# Reading an antibody interface with mouse Skint8, replacement by replacement

The target is the Ig-like V-type domain of mouse Selection and upkeep of intraepithelial T-cells protein 8 (Skint8), and the binder is an antibody Fv.

Target sequence: EKLRVTTPTRHLLARVGGQAELSCQVIPPHSVMHMEVRWFRSGHSQPVYLYRGGHKMSEEAAPEYANRTEFVKEAIGEGKVSLRIYNINILDDGPYQCSFNDSGFIDVAIMNLNVT

Starting Fv: VH: QVQLVQSGAEVKKPGASVKVSCKASGYTDNRYAANWMRQAPGQGLEWMGWIVLLIPLTKYADKFQGRVTFTLDTSISTAYMELSRLRSDDTAVYYCARQKLGETYFDYWGQGTLVTVSS VL: DVVMTQSPLSLPVTLGQPASISCRSSQSLLSRFGDTALHWYLQKPGQSPQLLIYKASNRASGVPDRFSGSGSGTDFTLKISRVEAEDVGVYYCMQNVKEPVTFGQGTKLEIK

Backbone model:
Amino acid sequence: EKLRVTTPTRHLLARVGGQAELSCQVIPPHSVMHMEVRWFRSGHSQPVYLYRGGHKMSEEAAPEYANRTEFVKEAIGEGKVSLRIYNINILDDGPYQCSFNDSGFIDVAIMNLNVT
Amino acid sequence: QVQLVQSGAEVKKPGASVKVSCKASGYTDNRYAANWMRQAPGQGLEWMGWIVLLIPLTKYADKFQGRVTFTLDTSISTAYMELSRLRSDDTAVYYCARQKLGETYFDYWGQGTLVTVSS
Amino acid sequence: DVVMTQSPLSLPVTLGQPASISCRSSQSLLSRFGDTALHWYLQKPGQSPQLLIYKASNRASGVPDRFSGSGSGTDFTLKISRVEAEDVGVYYCMQNVKEPVTFGQGTKLEIK
Repeated sequence: EKLRVTTPTRHLLARVGGQAELSCQVIPPHSVMHMEVRWFRSGHSQPVYLYRGGHKMSEEAAPEYANRTEFVKEAIGEGKVSLRIYNINILDDGPYQCSFNDSGFIDVAIMNLNVT
Repeated sequence: QVQLVQSGAEVKKPGASVKVSCKASGYTDNRYAANWMRQAPGQGLEWMGWIVLLIPLTKYADKFQGRVTFTLDTSISTAYMELSRLRSDDTAVYYCARQKLGETYFDYWGQGTLVTVSS
Repeated sequence: DVVMTQSPLSLPVTLGQPASISCRSSQSLLSRFGDTALHWYLQKPGQSPQLLIYKASNRASGVPDRFSGSGSGTDFTLKISRVEAEDVGVYYCMQNVKEPVTFGQGTKLEIK
């Protein structure tokens, strides 16, 4: 059975001033605690969030997200993670990607945030 | 039909740079990484790194970190490898190869590009 | 780095006879995700490498069934049941369980 990165929430709606949760997972389930996990936006040079070696890598992440994101890792041992983005604004609208990388493995899922 | 076509052979002097292209055709999506390898005359294969086509995330082998850059031009389905500060021991055939995301093997390879570095 | 050791390095074979190539790794090639990241490539004279066997035992598309792969952990074998003239070239095993990706030294198969 082929290991893949996917999202249960390919399409998300959020209101200005609200919040969004960008969920990603590996199937079949495996721990991703030792992996590098990144959240990206198309056309942006810095990640929205970077997790490596059990830590947030805030200095590598885009400054506009630094104080309004939360990494949800309670199910990381089952390969499930989420990024919550608070105080959504119109400029947050668009496609996001999450990537999982661990020595020899790389895969990506895409999700869309529609801001109303 | 999947095909990877690389740019032609190059002769360079030490200290110069070279940029090798790898044009893809026959793809049905962009869920791949391009990997770069080289093979010095009479020797085996050496991995240089990869670039993901879907998002331009890169990985460079430590040996080449600081000298190699991978880029993409998605409008013409072409990946590039640029190697700087060339030395005579960089003489090799350079290959691009396709890796489907989520897999660990390279299913298609370009024909190779000979780069000769001579004083 | 994961060291990949092939034997033999030179393999002269009579047409129609079987051939066997061994590949050993310095550490297990079983990934955290349950896949074996050991792959075999054939580089025919004057050509680029082509995928032959992936994940130790799966034949790539278009590869004749006279080719088979086996093994697990650190010990792997590529077998050709009856060697044909088109099988001449250098065979490489490759691991991609841990970066940097590494290859064996190659086994040159020749018709004697």

Numbering runs sequentially along each chain, rather than following an antibody scheme. Every structure and outcome here reflects a computational model's view of the interface, and none is a laboratory measurement.

The site centers on target residues Gln97 to Ile110, which form strands and a turn. The heavy-chain CDR loops cover target Ile106, Val108, Ile110 and neighboring Phe40, with salt bridges to target Lys2 and Asp107. The light-chain loops meet the turn at target Ser103, the target's N-terminus and its loop around His30.

## 1. Light-chain p.Phe33Ala

This replacement gives a predicted gain and becomes the current lead. In CDR-L1, phenylalanine lies against target Leu3, His30, Met35 and Phe105, whereas alanine reaches only Leu3. Meanwhile, light-chain Arg32 gains a hydrogen bond to target His34, and heavy-chain Lys100 no longer sits near the like-charged target Lys2. These adjustments may outweigh the lost packing.

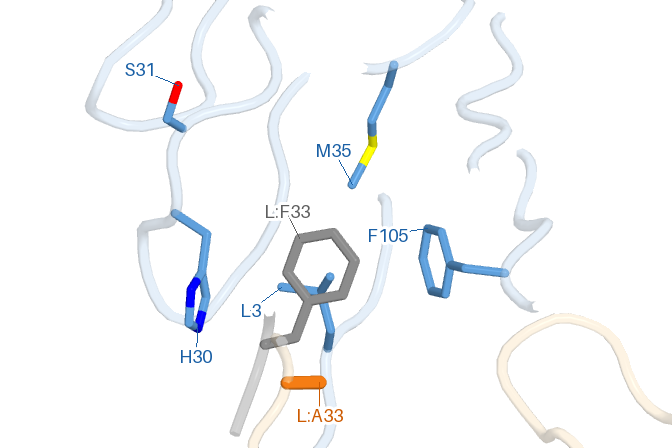
Light-chain p.Phe33Ala, with the old side chain gray, the new one orange, and target residues including Leu3, His30 and Phe105 blue. Throughout, dashed lines are the polar contacts of just the one model drawn; the text follows the consensus of the predictions, so the two can differ.

## 2. Light-chain p.Arg32Leu and p.Asp35Ser

The pair ranks far lower than the current lead, with no reliably placed complex. In the lead, light-chain Arg32 contacts target His34 and forms a salt bridge with target Asp102, while light-chain Asp35 only grazes target Lys2. Losing arginine's polar contacts is a plausible cause, though the two effects cannot be separated.

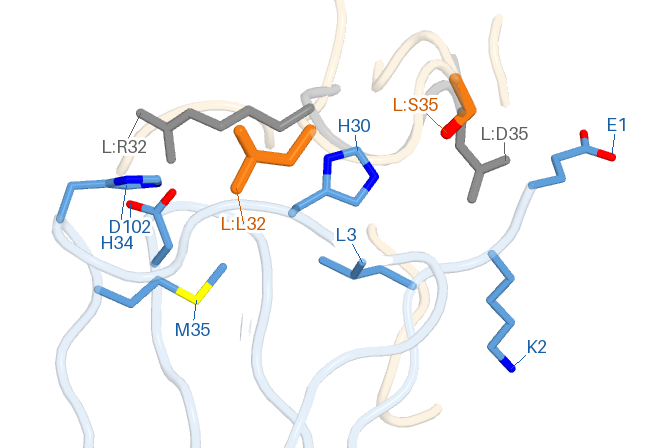
Light-chain p.Arg32Leu and p.Asp35Ser with target Lys2, His34 and Asp102.

## 3. Heavy-chain p.Leu57Ile

The result is a large predicted loss. Leucine in CDR-H2 rests against target Arg38, and with isoleucine the binding pose becomes uncertain. The two are equal in size, so branching nearer the backbone may spoil the fit.

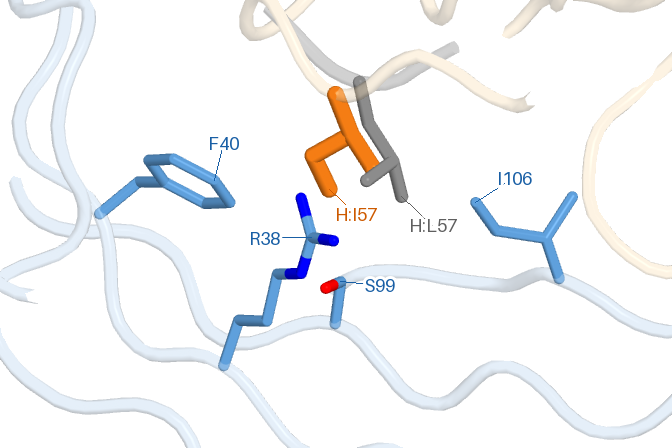
Heavy-chain p.Leu57Ile beside target Arg38 and Phe40.

## 4. Heavy-chain p.Leu101Glu

Predicted binding is sharply reduced, and no dependable pose emerges. This CDR-H3 leucine covers target Ile106, Asp107 and Val108, and its backbone hydrogen-bonds to target Arg4. Glutamate would put a negative charge on a largely hydrophobic patch, next to an aspartate, which is probably costly.

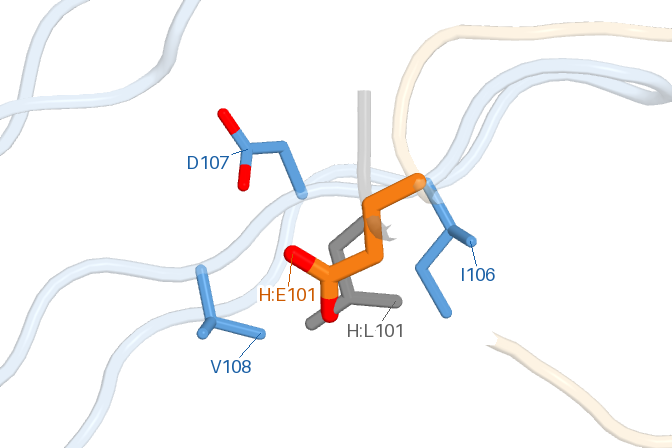
Heavy-chain p.Leu101Glu with target Ile106, Asp107 and Val108.

## 5. Heavy-chain p.Ile55Leu

The predicted effect is strongly negative. Isoleucine in CDR-H2 fits against target Phe40 and Gln97, but the leucine design cannot be placed with confidence. Since hydrophobicity hardly changes, shape seems to matter here.

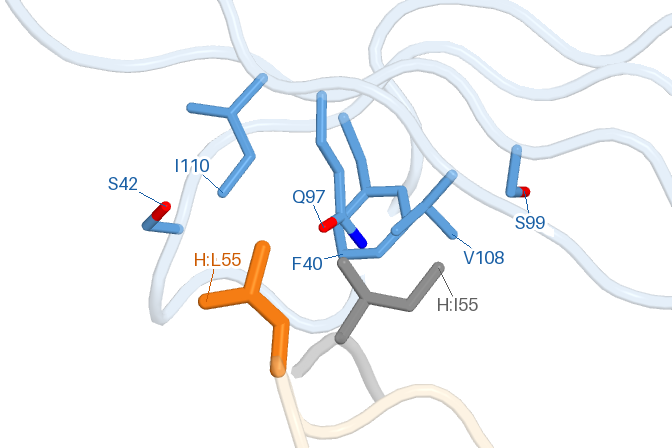
Heavy-chain p.Ile55Leu near target Phe40, Gln97 and Val108.

## 6. Light-chain p.Arg32Asp

This design ranks far lower, and its pose is unresolved. Aspartate is shorter than the arginine that bonds to target His34, and it shares the charge of target Asp102. An attraction probably turns into a repulsion.

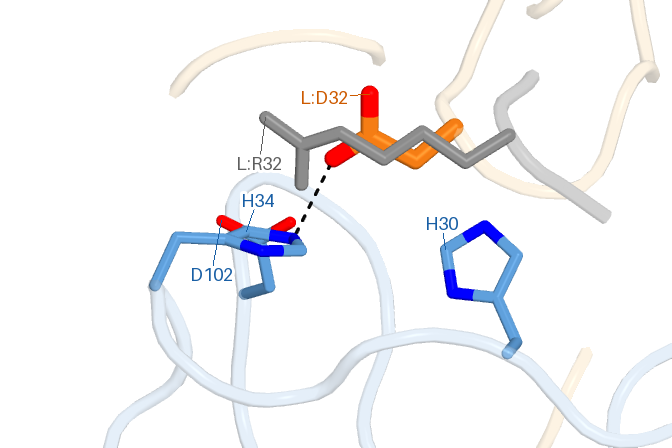
Light-chain p.Arg32Asp with target His30, His34 and Asp102.

## 7. Heavy-chain p.Ile55Asn and p.Glu103Ala

Together these bring a large predicted loss and no trustworthy pose. Asparagine puts a polar group where isoleucine meets target Phe40 and Gln97, and alanine removes the CDR-H3 carboxylate that pairs with target Lys2. Either or both could be responsible.

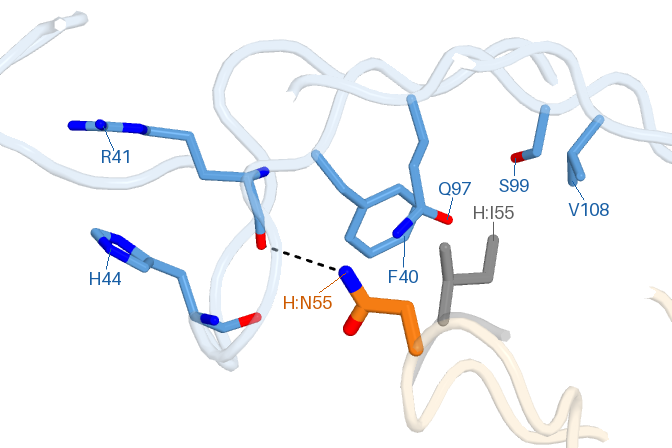
Heavy-chain p.Ile55Asn near target Phe40, Gln97 and Val108.

## 8. Heavy-chain p.Ile55Tyr

With tyrosine, predicted binding is greatly reduced. The ring may be too bulky for the space isoleucine occupies beside target Phe40 and Gln97, although the complex is too uncertain to show a specific clash.

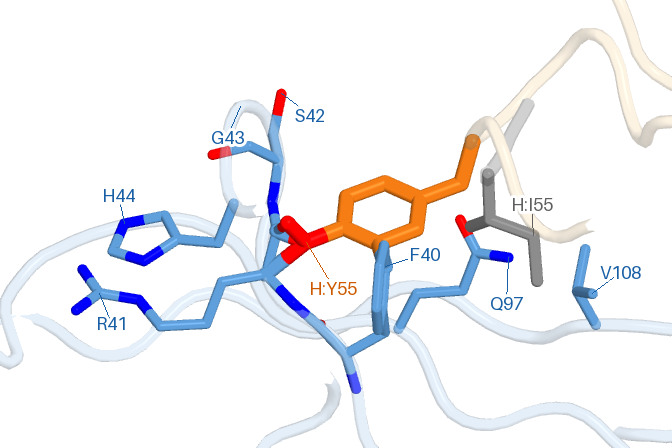
Heavy-chain p.Ile55Tyr with target Phe40, His44 and Gln97.

## 9. Heavy-chain p.Val52Leu and p.Leu101Ile

The combination ranks far lower and lacks a reliable pose. In the lead, heavy-chain Val52 just brushes target Ile106, which heavy-chain Leu101 covers along with target Asp107 and Val108. Both replacements stay hydrophobic, so added bulk or altered branching may upset the fit over this strand.

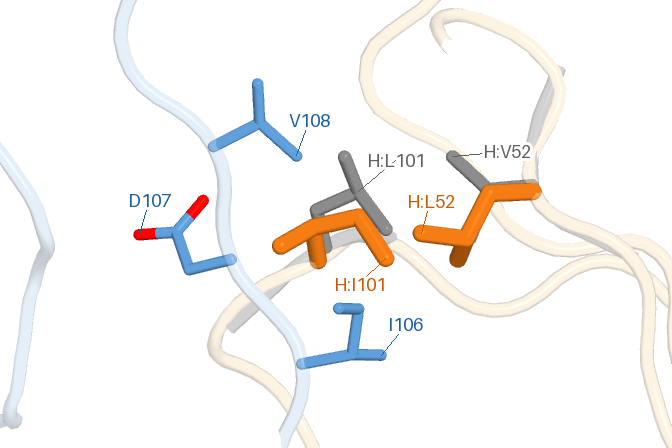
Heavy-chain p.Val52Leu and p.Leu101Ile, laid onto the earlier design's pose, with target Ile106, Asp107 and Val108.

## 10. Light-chain p.Ala33Phe and p.Glu99Leu

Predicted binding is improved, and both replacements enter the current lead. The restored phenylalanine meets target Leu3, His30 and Met35. Leucine in CDR-L3 keeps the packing against target Ser103, though a backbone hydrogen bond to it disappears.

Heavy-chain Gln99 gains a hydrogen bond to the backbone of target Gly104. Heavy-chain Lys59 pairs with target Glu36 while nearing the like-charged target Arg38, and heavy-chain Trp50 loses contact with target Asn101. Since alanine outranks phenylalanine in design 1, leucine may drive the gain, but it is not tested alone.

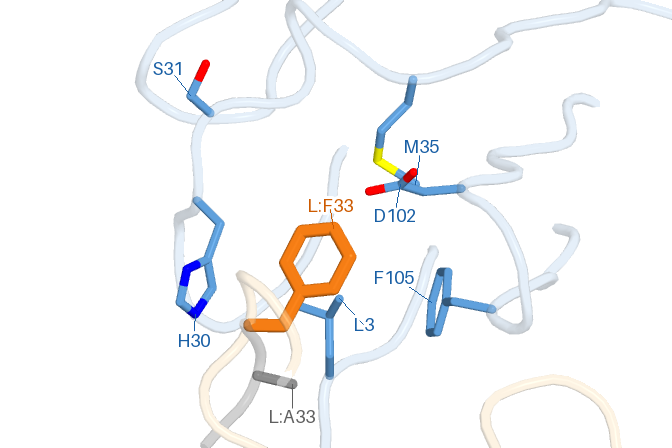
Light-chain p.Ala33Phe among target Leu3, His30 and Met35.

## 11. Heavy-chain p.Ile55Gln

A large predicted loss follows. Glutamine still touches target Phe40 and Gln97 and adds a hydrogen bond to the backbone of target Arg41. However, it loses isoleucine's contact with target Val108, and heavy-chain Pro56 parts from target Phe40. The new bond apparently cannot pay for the lost nonpolar packing.

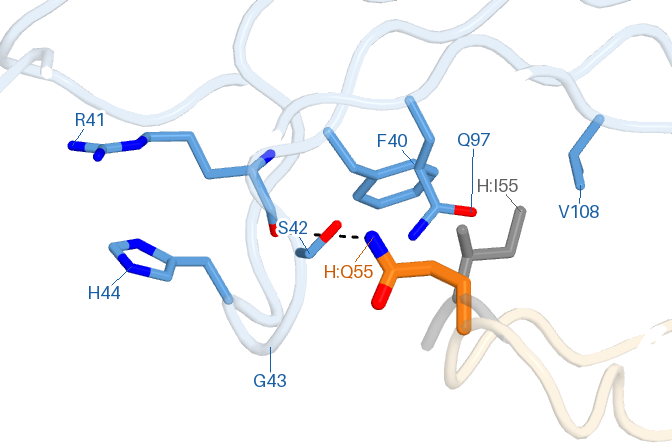
Heavy-chain p.Ile55Gln with target Phe40, Arg41, Gln97 and Val108.

## 12. Light-chain p.Asp35Ile

This design ranks higher and takes over as the current lead. The CDR-L1 aspartate has no persistent target contact, whereas isoleucine settles against target Glu1. Added packing probably helps, as may removing a negative charge near that glutamate.

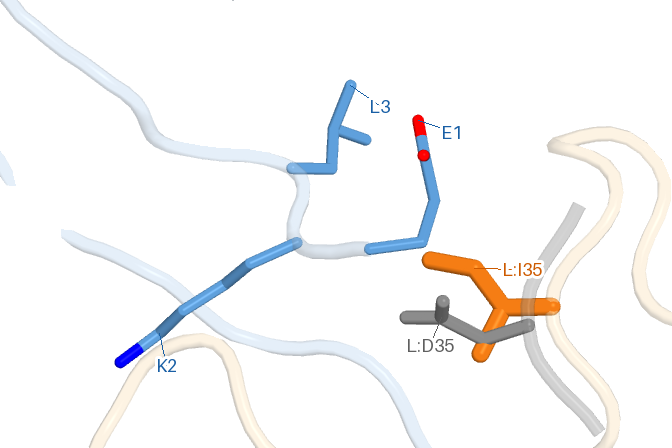
Light-chain p.Asp35Ile beside target Glu1, Lys2 and Leu3.

## 13. Heavy-chain p.Leu54Trp

Tryptophan has a strongly negative predicted effect. The CDR-H2 leucine nestles against target Val108 and Ile110, but the larger ring makes no lasting contact. It seems unable to fit this patch, so its extra surface goes unused.

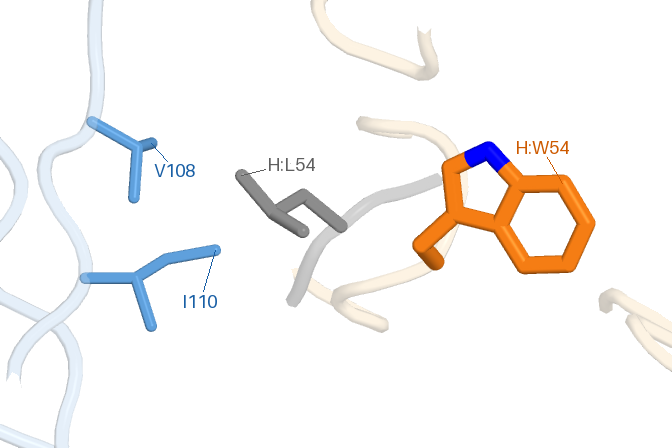
Heavy-chain p.Leu54Trp with target Val108 and Ile110.

## 14. Heavy-chain p.Leu57His with light-chain p.Phe33Ser and p.Val97Gln

The set ranks lower than the current lead. Histidine stays against target Arg38 and adds a hydrogen bond to it. Serine keeps target His30 but gives up target Leu3, Met35 and Asp102. Glutamine, like valine, only skims target Ser103 and Gly104.

Elsewhere, new packing appears on target Gly104, Phe105 and Ile106, and heavy-chain Lys59 no longer lies near target Arg38. However, heavy-chain Ile55 loses target Gln97, and light-chain Arg32 loses its salt bridge. The losses appear to dominate, but no single replacement can be blamed.

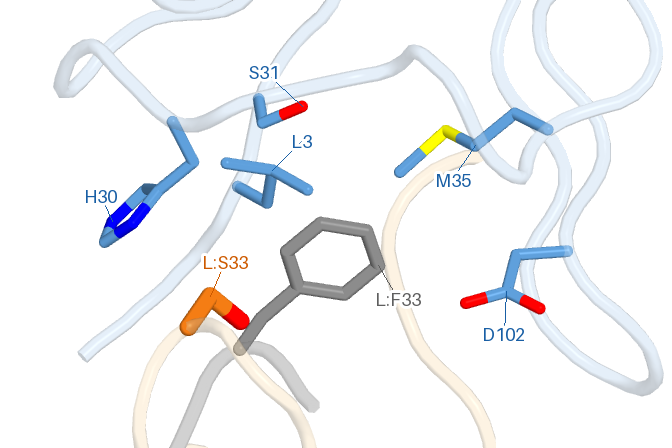
Light-chain p.Phe33Ser with target Leu3, His30, Met35 and Asp102.

## 15. Heavy-chain p.Gln99Thr with light-chain p.Arg32Tyr and p.Leu99Ser

Predicted binding is reduced. Threonine lacks glutamine's hydrogen bond to target Gly104, tyrosine forfeits arginine's packing on target His34 and salt bridge to target Asp102, and serine scarcely reaches target Ser103. Heavy-chain Lys59 also separates from target Glu36 and Arg38. Contacts thin out at every replaced position, so the cost may be shared.

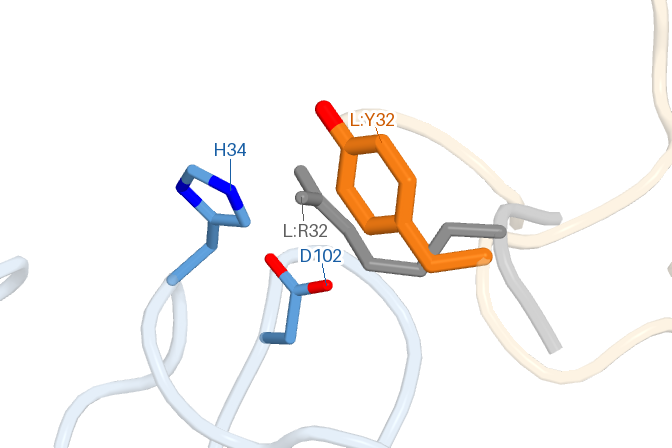
Light-chain p.Arg32Tyr beside target His34 and Asp102.

## 16. Heavy-chain p.Arg31Lys and p.Glu103Tyr

These replacements produce a predicted loss. In CDR-H1, lysine keeps arginine's hydrogen bond to the backbone of target Val108 and avoids the like-charged target Arg4, but drops the salt bridge to target Asp107. Tyrosine still lies against target Lys2, with a hydrogen bond in place of a salt bridge. Losing these charge pairs is the likely explanation.

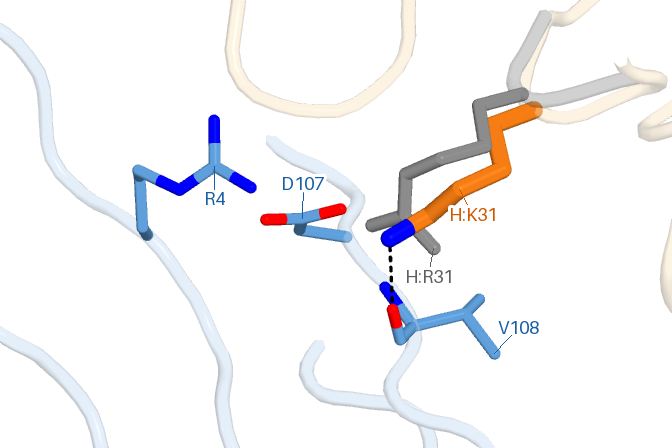
Heavy-chain p.Arg31Lys with target Arg4, Asp107 and Val108.

## 17. Heavy-chain p.Ala34Ile with light-chain p.Ala37Val and p.Val101Ala

The predicted effect is positive, and all three are kept. None of these positions steadily touches the target before or after, although heavy-chain Thr104 now meets target Phe105. Repacking beneath the loops is possible, but direct contacts at the replaced positions do not explain the gain.

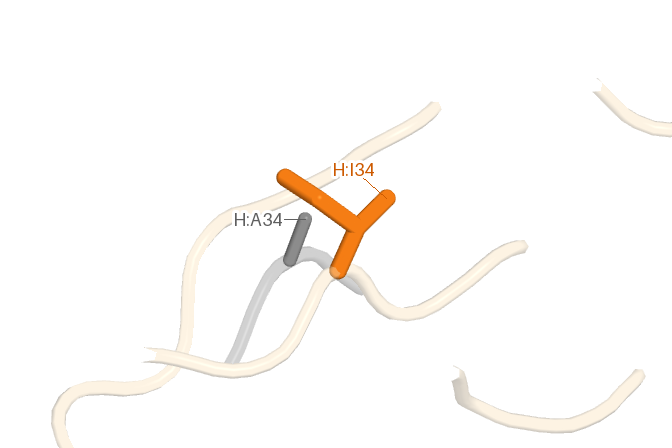
Heavy-chain p.Ala34Ile, with no target residue close enough to be drawn.

## What the predictions favor

Design 17 is the best overall, ranking far higher than the start, with a confidently predicted interface. It carries heavy-chain p.Ala34Ile and light-chain p.Asp35Ile, p.Ala37Val, p.Glu99Leu and p.Val101Ala.

Its sequence: VH: QVQLVQSGAEVKKPGASVKVSCKASGYTDNRYAINWMRQAPGQGLEWMGWIVLLIPLTKYADKFQGRVTFTLDTSISTAYMELSRLRSDDTAVYYCARQKLGETYFDYWGQGTLVTVSS VL: DVVMTQSPLSLPVTLGQPASISCRSSQSLLSRFGITVLHWYLQKPGQSPQLLIYKASNRASGVPDRFSGSGSGTDFTLKISRVEAEDVGVYYCMQNVKLPATFGQGTKLEIK

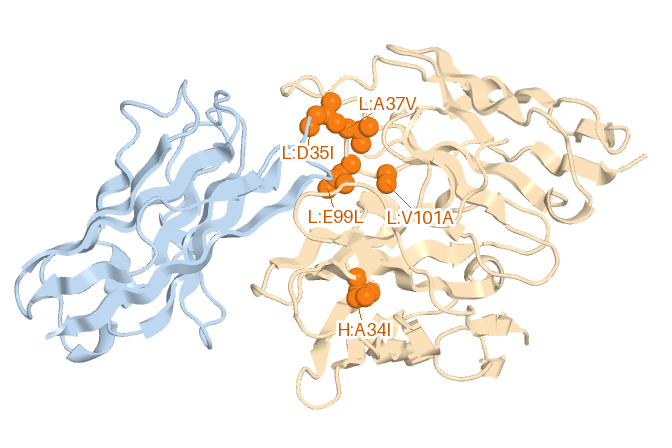
The whole final complex, with the target pale blue, the binder pale orange, and side chains that differ from the start as orange spheres.

On the target's strands, the predictions favor precisely shaped aliphatic side chains: heavy-chain Leu54, Ile55, Leu57 and Leu101. Around them, they favor heavy-chain Arg31 opposite target Asp107, heavy-chain Glu103 opposite target Lys2, and heavy-chain Gln99 bonding to target Gly104, although this evidence comes from combined replacements. Light-chain Arg32 is preferred near target His34 and Asp102, even though its salt bridge is absent from the final model.

Nonpolar side chains appear to suit light-chain positions 35 and 99, beside the target's N-terminus and its Ser103 turn, while the evidence at light-chain position 33 is mixed. The changes to avoid are a charge reversal at light-chain position 32 and, within the heavy-chain aliphatic cluster, a negative charge, a polar amide, a bulky ring or even a swap between leucine and isoleucine.